Researcher: The target is the DNA-directed RNA polymerase subunit beta from Nocardia.

Target sequence, possibly a single domain: MSVDTPSTRCEYYRRVCHLPAHVDPTTGCIRVRAGLVWAVQLPAELAQIVKMDLDRCQHGGGPVISHPRQAQWTFLTRSDIPARIAVRDLPLWRDQVKILRDGADIMLPSPSDRGPFYRAWITPAHSAFRPSGLAVLDSIRVCLTARERTDTNAHTRLYA

Starting minibinder: MLTKKERKENKKIAKKIFKIAEKGYLAIEEIVKILPDDGSKDEIYEILAGIYQILENAHNAAEEL

In silico complex, binder last:
């Protein structure tokens, strides 16, 4: 039985999860340069709603990583978001939604993660399965619309 | 090992980077307003997506300061 080190964890990510992960030898952090894998990152509160929405499908929302200090979750996705969509969805930056495409770094949980850089799986990667990035973006827009309707109703009652 | 003074200075730098990156997002939004959404200008969208990713990478690096 091997010890859980950055190297052994990274090997698991590469061989079992089909994530092209690499270990930073200085820090022990594990990262994927976005290319074969993309990601969508968003605030944890919204992400919980999005995960529930995506999990209603038989295959679910796939692997999800928590970044507790940043209060954000990262959904790993297929590399299927066209540039036109990514740019037209840019206004989602106001809701702290980030679309990680080619050239971005995707940080994965490492046993060496400490303090403000601690990362944990919400939904672990067990295979190569990853949802469509477009499906994740659609879910985000649906969930934001539902939140807006709820906020409007609460505001109306307060001042009615 | 960073001193208390160096950590405070890094936070100030990070805040400035966040604000500059957000100005970049706003600039991209202005360009998008004059572009068609019919596929005819996809080469421009590819360039804009690249710029967005560079700004986002800078923003993310600043978050670790």
């Amino acid at each position: 039985m091997s010890v859980d080190t950055p190297s052994t964890r990274c090997e698991y990510y590469r061989r079992v999860c089909h994530l092209p992960a690499h270990v930073d030898p200085t820090t022990g952090c594990i990262r994927v340069r976005a290319g074969l894998v993309w990601a969508v990152q968003l605030p944890a509160e919204l992400a919980q709603i999005v995960k529930m929405d995506l999990d209603r499908c038989q295959h679910g929302g796939g692997p999800v990583i928590s970044h507790p200090r940043q209060a954000q979750w990262t959904f790993l996705t297929r590399s299927d978001i066209p540039a036109r969509i990514a740019v037209r969805d840019l206004p989602l930056w106001r809701d702290q939604v980030k679309i990680l495409r080619d050239g971005a770094d995707i940080m994965l949980p490492s046993p060496s993660d400490r303090g403000p850089f601690y990362r944990a799986w919400i939904t672990p990667a067990h295979s190569a399965f990853r949802p469509s990035g477009l499906a994740v973006l659609d879910s985000i827009r649906v969930c934001l619309t539902a939140r807006e309707r709820t906020d409007t109703n609460a505001h109306t009652r307060l001042y009615a | 090992m960073l001193t208390k003074k160096e950590r405070k200075e890094n936070k100030k730098i990070a805040k400035k980077i966040f604000k500059i990156a957000e100005k970049g997002y706003l600039a991209i939004e202005e360009i998008v307003k004059i572009l068609p959404d019919d596929g005819s200008k996809d080469e421009i969208y590819e360039i804009l997506a690249g710029i967005y990713q560079i700004l986002e990478n800078a923003h993310n690096a600043a978050e670790e300061l």

Modeller: All structures and binding changes described here are computational predictions, not experimental observations.

Researcher: The first step is A49L, in the binder's second helix. What happens?

Modeller: It is expected to reduce affinity sharply. The binder's A49 rests against the target's A83, and with leucine there is no reliably placed complex. The larger side chain probably lacks room.

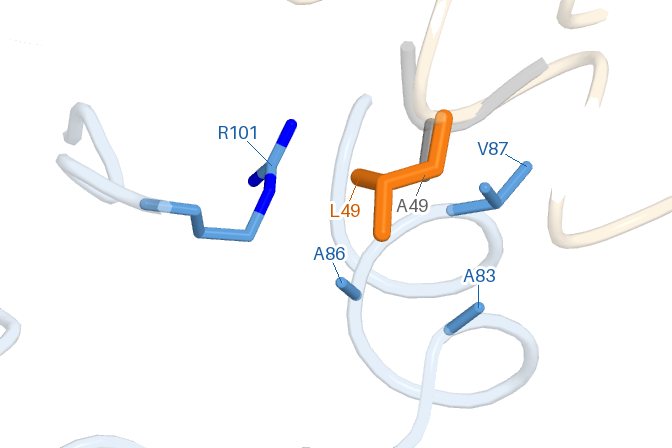
A49L near target A83, A86, V87 and R101, with the old side chain gray, the new one orange and target residues blue. In every panel, a dashed line is a polar contact in that particular model; the description keeps to bonds found in a majority of the models.

Researcher: What about E56D, further along that helix?

Modeller: The modelled interaction gets weaker. E56 lies against the target's K98 and hydrogen-bonds to its I99 backbone, whereas aspartate only grazes K98. The charge is unchanged, so the shorter acid may be poorly positioned. Binder V32 also loses contact with target R88, and binder Y45 its hydrogen bond to that arginine.

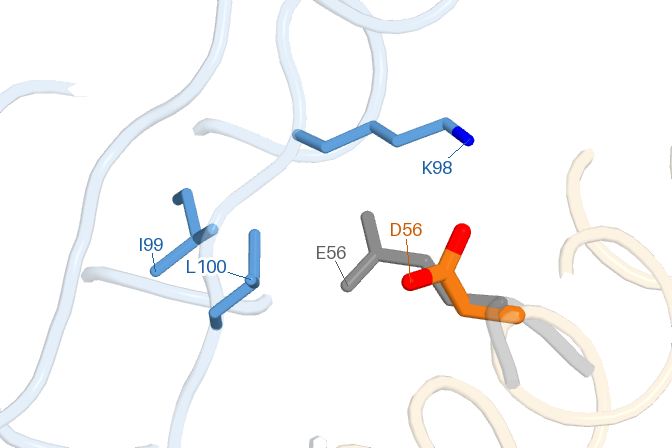
E56D beside target K98, I99 and L100.

Researcher: And Q53W, also in the second helix?

Modeller: That scores far below the starting design. Glutamine hydrogen-bonds to the backbone of target R101 and touches A104. Tryptophan lies along target R101, D102 and G103 and bonds to the D102 backbone, but binder Y52 and N57 lose their hydrogen bonds to the target backbone. The bulky ring seems to fit at its neighbours' expense.

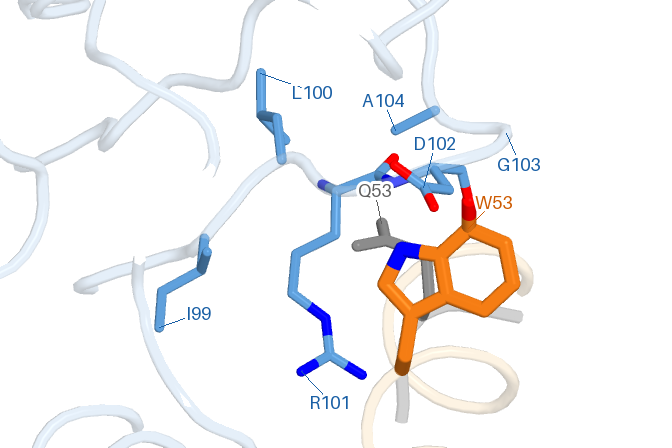
Q53W with the target stretch from I99 to A104.

Researcher: How does Y45R, earlier in that helix, fare?

Modeller: The modelled interaction gets much weaker. Tyrosine nestles among target A83, R84, V87 and R88, hydrogen-bonding to R88. Arginine merely brushes V87, and the salt bridge from binder D37 to target R84 disappears. Losing a broad ring and adding positive charge beside arginines probably both hurt.

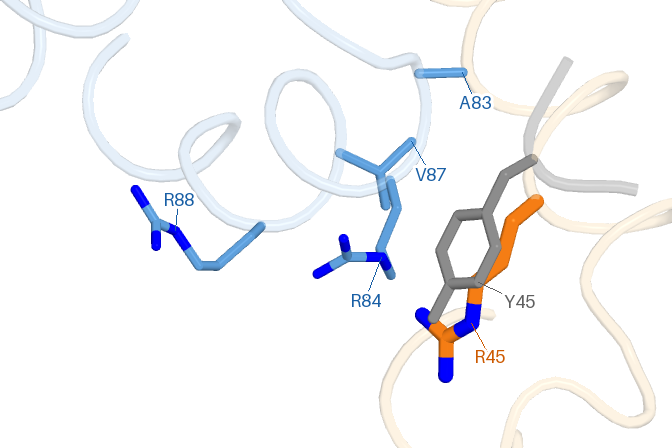
Y45R among target A83, R84, V87 and R88.

Researcher: What does E29W do in the first helix?

Modeller: It is expected to reduce affinity. Glutamate touches target P91, hydrogen-bonds to W93 and forms a salt bridge with R94. Tryptophan instead leans on target R88, L90 and P91, which apparently cannot repay the lost polar bonds. Binder Y45 also leaves target A83, and binder Y52 loses its backbone partner, target I99.

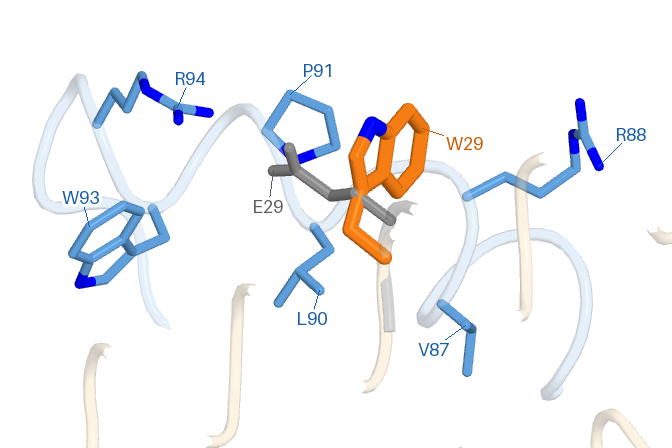
E29W near target R88, L90, P91, W93 and R94.

Researcher: Back in the second helix, what about A49E?

Modeller: It scores far below the start. Alanine's contact with target A83 gives way to a complex with no dependable arrangement. Since leucine and glutamate fare alike despite their different chemistry, size is the likely problem.

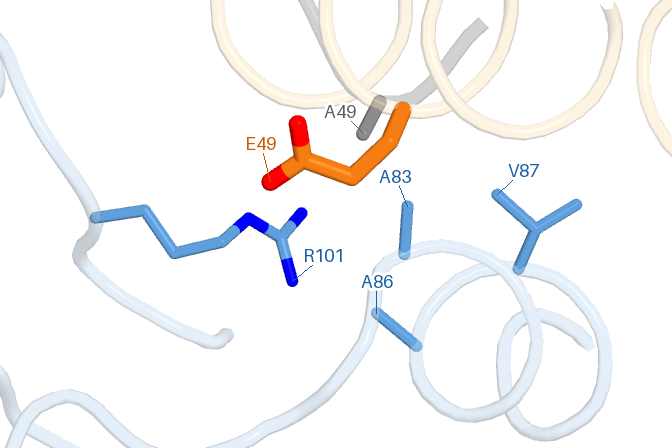
A49E facing target A83, A86, V87 and R101.

Researcher: And the substitution E29Q?

Modeller: A large reduction in affinity is expected. Glutamine has nearly glutamate's shape, yet it only skims target L90, P91 and W93, without the W93 hydrogen bond or R94 salt bridge. That suggests the negative charge holds this side chain in place.

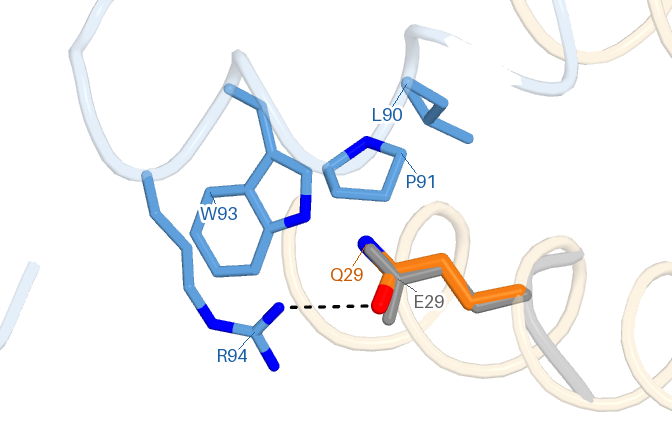
E29Q beside target L90, P91, W93 and R94.

Researcher: What happens with E29F?

Modeller: The modelled interaction becomes much weaker. The ring meets target L90 and P91 but cannot reproduce glutamate's polar bonds, and binder Y25, L48 and Y52 lose contacts too. Every replacement tried here removes the charge and does worse, though the contacts don't clearly explain why tryptophan costs less.

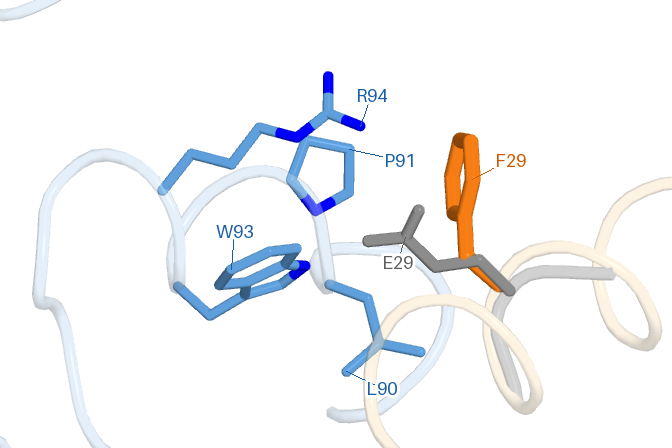
E29F with target L90, P91, W93 and R94.

Researcher: Next is E56N, in the second helix.

Modeller: This is expected to enhance affinity, and it becomes the running best. Asparagine keeps the contact with target K98 and the hydrogen bond to the I99 backbone. Binder E29, Y52 and Q53 gain packing against target L90, I99 and L100 respectively, while binder Y45 leaves target A83. Unlike the similarly sized aspartate, a neutral amide can both donate and accept hydrogen bonds, which may suit this strand better than either acid.

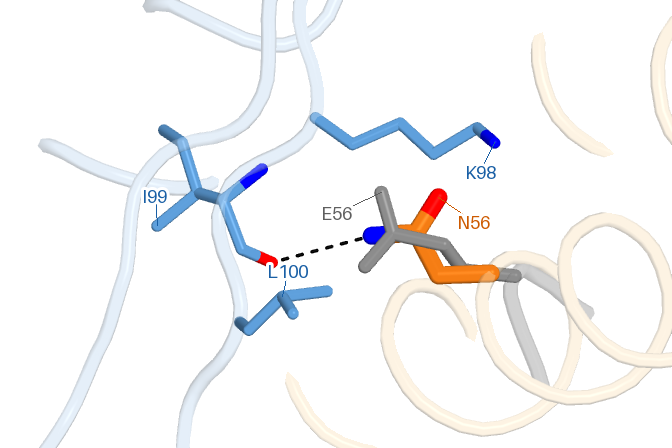
E56N alongside target K98, I99 and L100.

Researcher: With N56 carried forward, what does K16V do?

Modeller: It scores about level with the running best and is not kept. Neither lysine nor valine at this first-helix position makes lasting contact with the target.

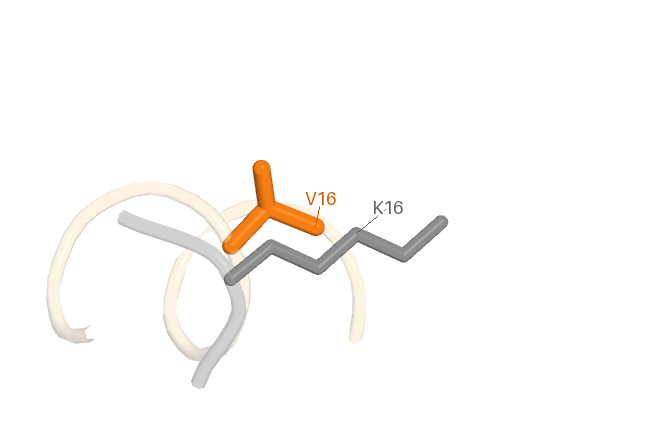
K16V, with no target residue near enough to draw.

Researcher: How about Y52I, in the second helix?

Modeller: The modelled interaction gets stronger, so I52 joins N56 in the running best. Tyrosine touches target L90 and I99 and hydrogen-bonds to the I99 backbone. Isoleucine gives up I99 and sits against target V87 and L90, where a compact hydrophobic fit seems worth more than that bond. Elsewhere, binder Y45 regains target A83 and the binder's L35 backbone bonds to target R88, while binder E29 leaves target L90.

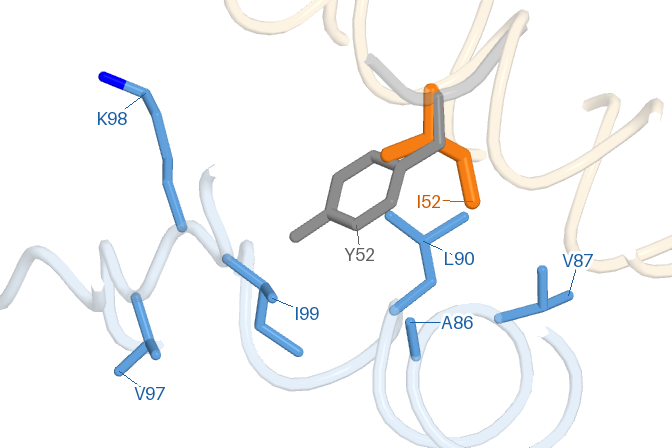
Y52I near target V87, L90, K98 and I99.

Researcher: From that design, what about L26I in the first helix?

Modeller: Expected affinity is essentially unchanged, and leucine stays. Both isomers rest against target W93, which seems indifferent to their branching.

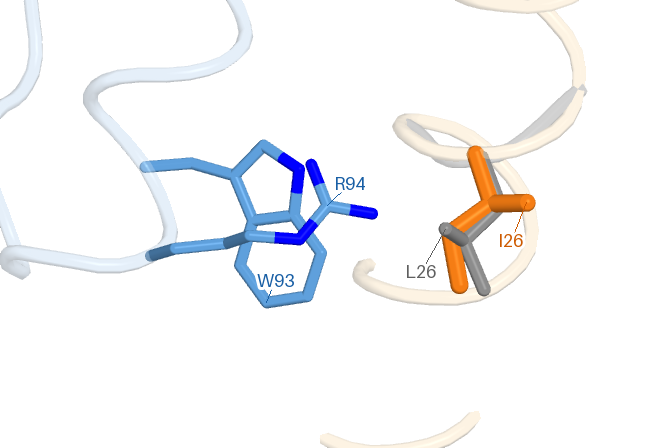
L26I beside target W93 and R94.

Researcher: And D42I, early in the second helix?

Modeller: It scores about the same and is not adopted. Aspartate's salt bridge with target R84 goes, and isoleucine finds no steady partner. Either that bridge adds little, or a new hydrogen bond from binder Q53 to the target's I99 backbone offsets it.

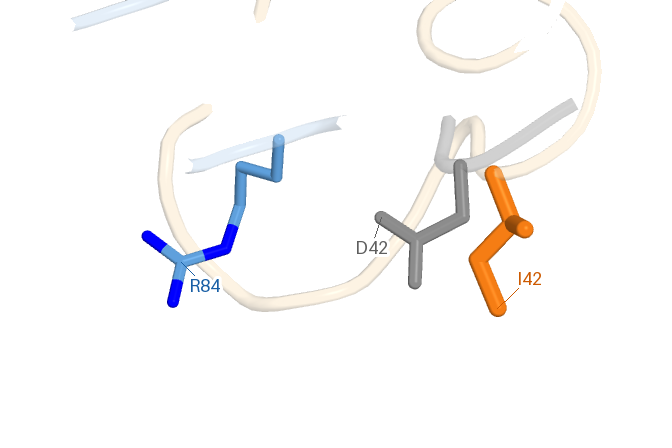
D42I next to target R84.

Researcher: What does D37A do, in the loop between the helices?

Modeller: It is expected to reduce affinity greatly. D37 forms salt bridges with target R84 and R88 and lies against R88. With alanine, the binder has no trustworthy placement. This acid probably anchors the loop to the arginines, and it appears far more important than binder D42.

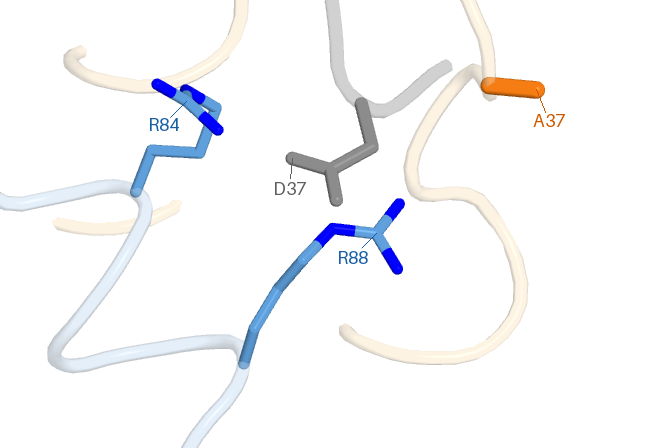
D37A laid onto the earlier design's pose, with target R84 and R88.

Researcher: What about L65P, at the binder's C-terminus?

Modeller: It scores below the running best. The L65 backbone hydrogen-bonds to target R69, whereas proline loses that bond and meets target P116 and F117. Proline's constrained backbone may redirect the tail.

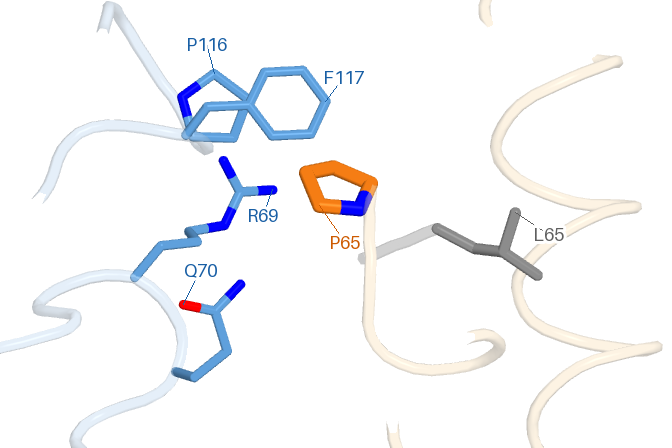
L65P among target R69, Q70, P116 and F117.

Researcher: How does Y25R fare in the first helix?

Modeller: The modelled interaction weakens. Arginine still lies against target L90 and W93, as tyrosine does, but binder H59 loses its hydrogen bond to target K98, and binder N60 its packing there. A positive charge may be unwelcome on a hydrophobic patch near that lysine.

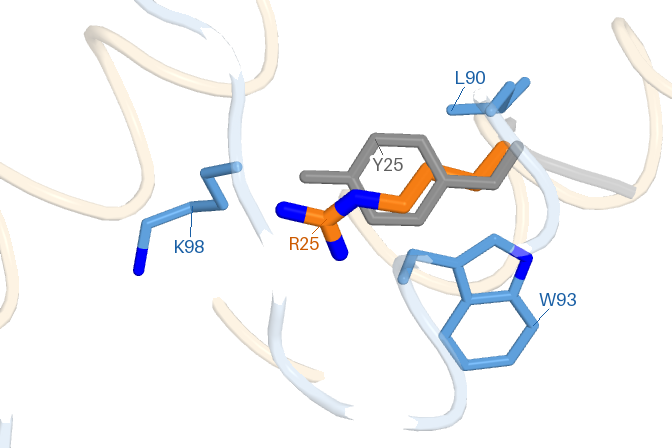
Y25R with target L90, W93 and K98.

Researcher: And E22I, a turn earlier?

Modeller: Little change in affinity is expected, so glutamate remains. Either side chain touches target W93, suggesting that this contact does not depend on charge.

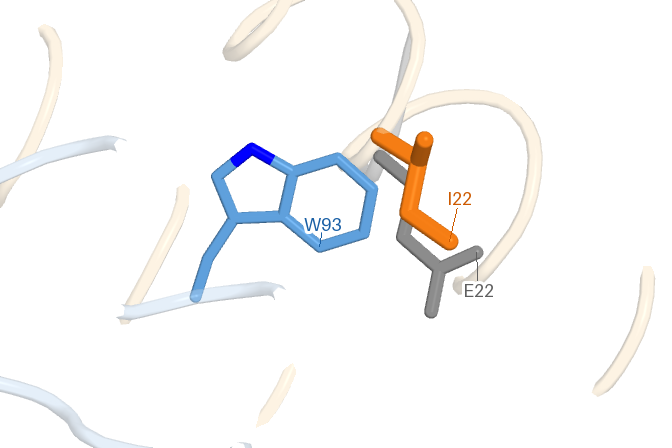
E22I beside target W93.

Researcher: What happens with I52L?

Modeller: It scores below the running best. Leucine keeps the contact with target L90 but loses V87, although binder E29 picks up L90. Isoleucine's branch close to the backbone probably helps it span both hydrophobic residues.

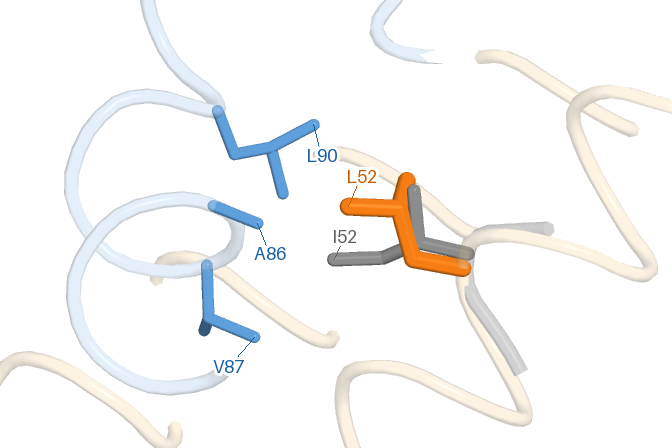
I52L near target A86, V87 and L90.

Researcher: And Y25V?

Modeller: The modelled interaction holds about steady, and tyrosine is retained. Valine also touches target L90 and W93. Binder A21 and N56 gain interactions with W93 as binder L26 and E29 lose theirs, and E29 also leaves target P91. An aromatic ring thus seems optional at position 25.

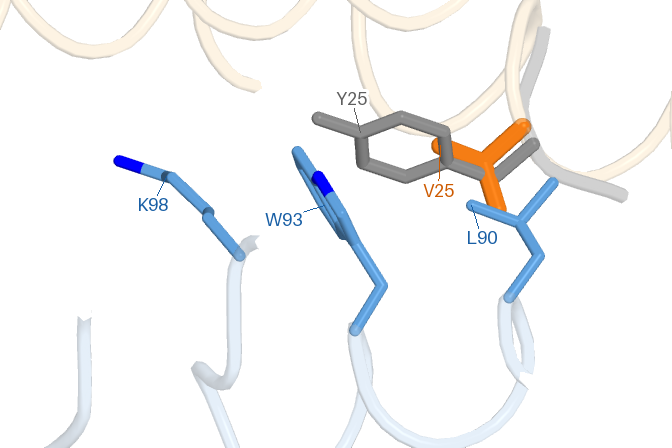
Y25V facing target L90, W93 and K98.

Researcher: Which design is best overall?

Modeller: The one carrying E56N and Y52I. It scores far above the start, and its interface is predicted with confidence.

Final sequence: MLTKKERKENKKIAKKIFKIAEKGYLAIEEIVKILPDDGSKDEIYEILAGIIQILNNAHNAAEEL

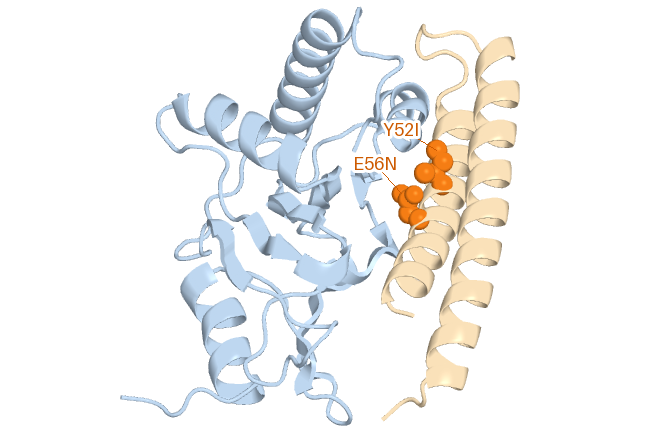
The whole final complex, with the target pale blue, the binder pale orange and the side chains from Y52I and E56N as orange spheres.

Researcher: What does this target want from a binder?

Modeller: The predictions favor acids at binder positions 29 and 37, the former facing target W93 and R94, the latter target R84 and R88. Along the target's surface from A83 to L90, they favor tyrosine at binder position 45, a small alanine at 49, and isoleucine over tyrosine or leucine at 52. Against the target backbone from I99 to R101, they favor amides, the binder's Q53 and N56.

They disfavor bulk at binder positions 49 and 53, arginine at 25 or 45, aspartate at 56, proline at 65, and removing the charge at 29 or 37. Binder positions 16, 22, 25, 26 and 42 each tolerate the valine or isoleucine tried there, with no predicted gain.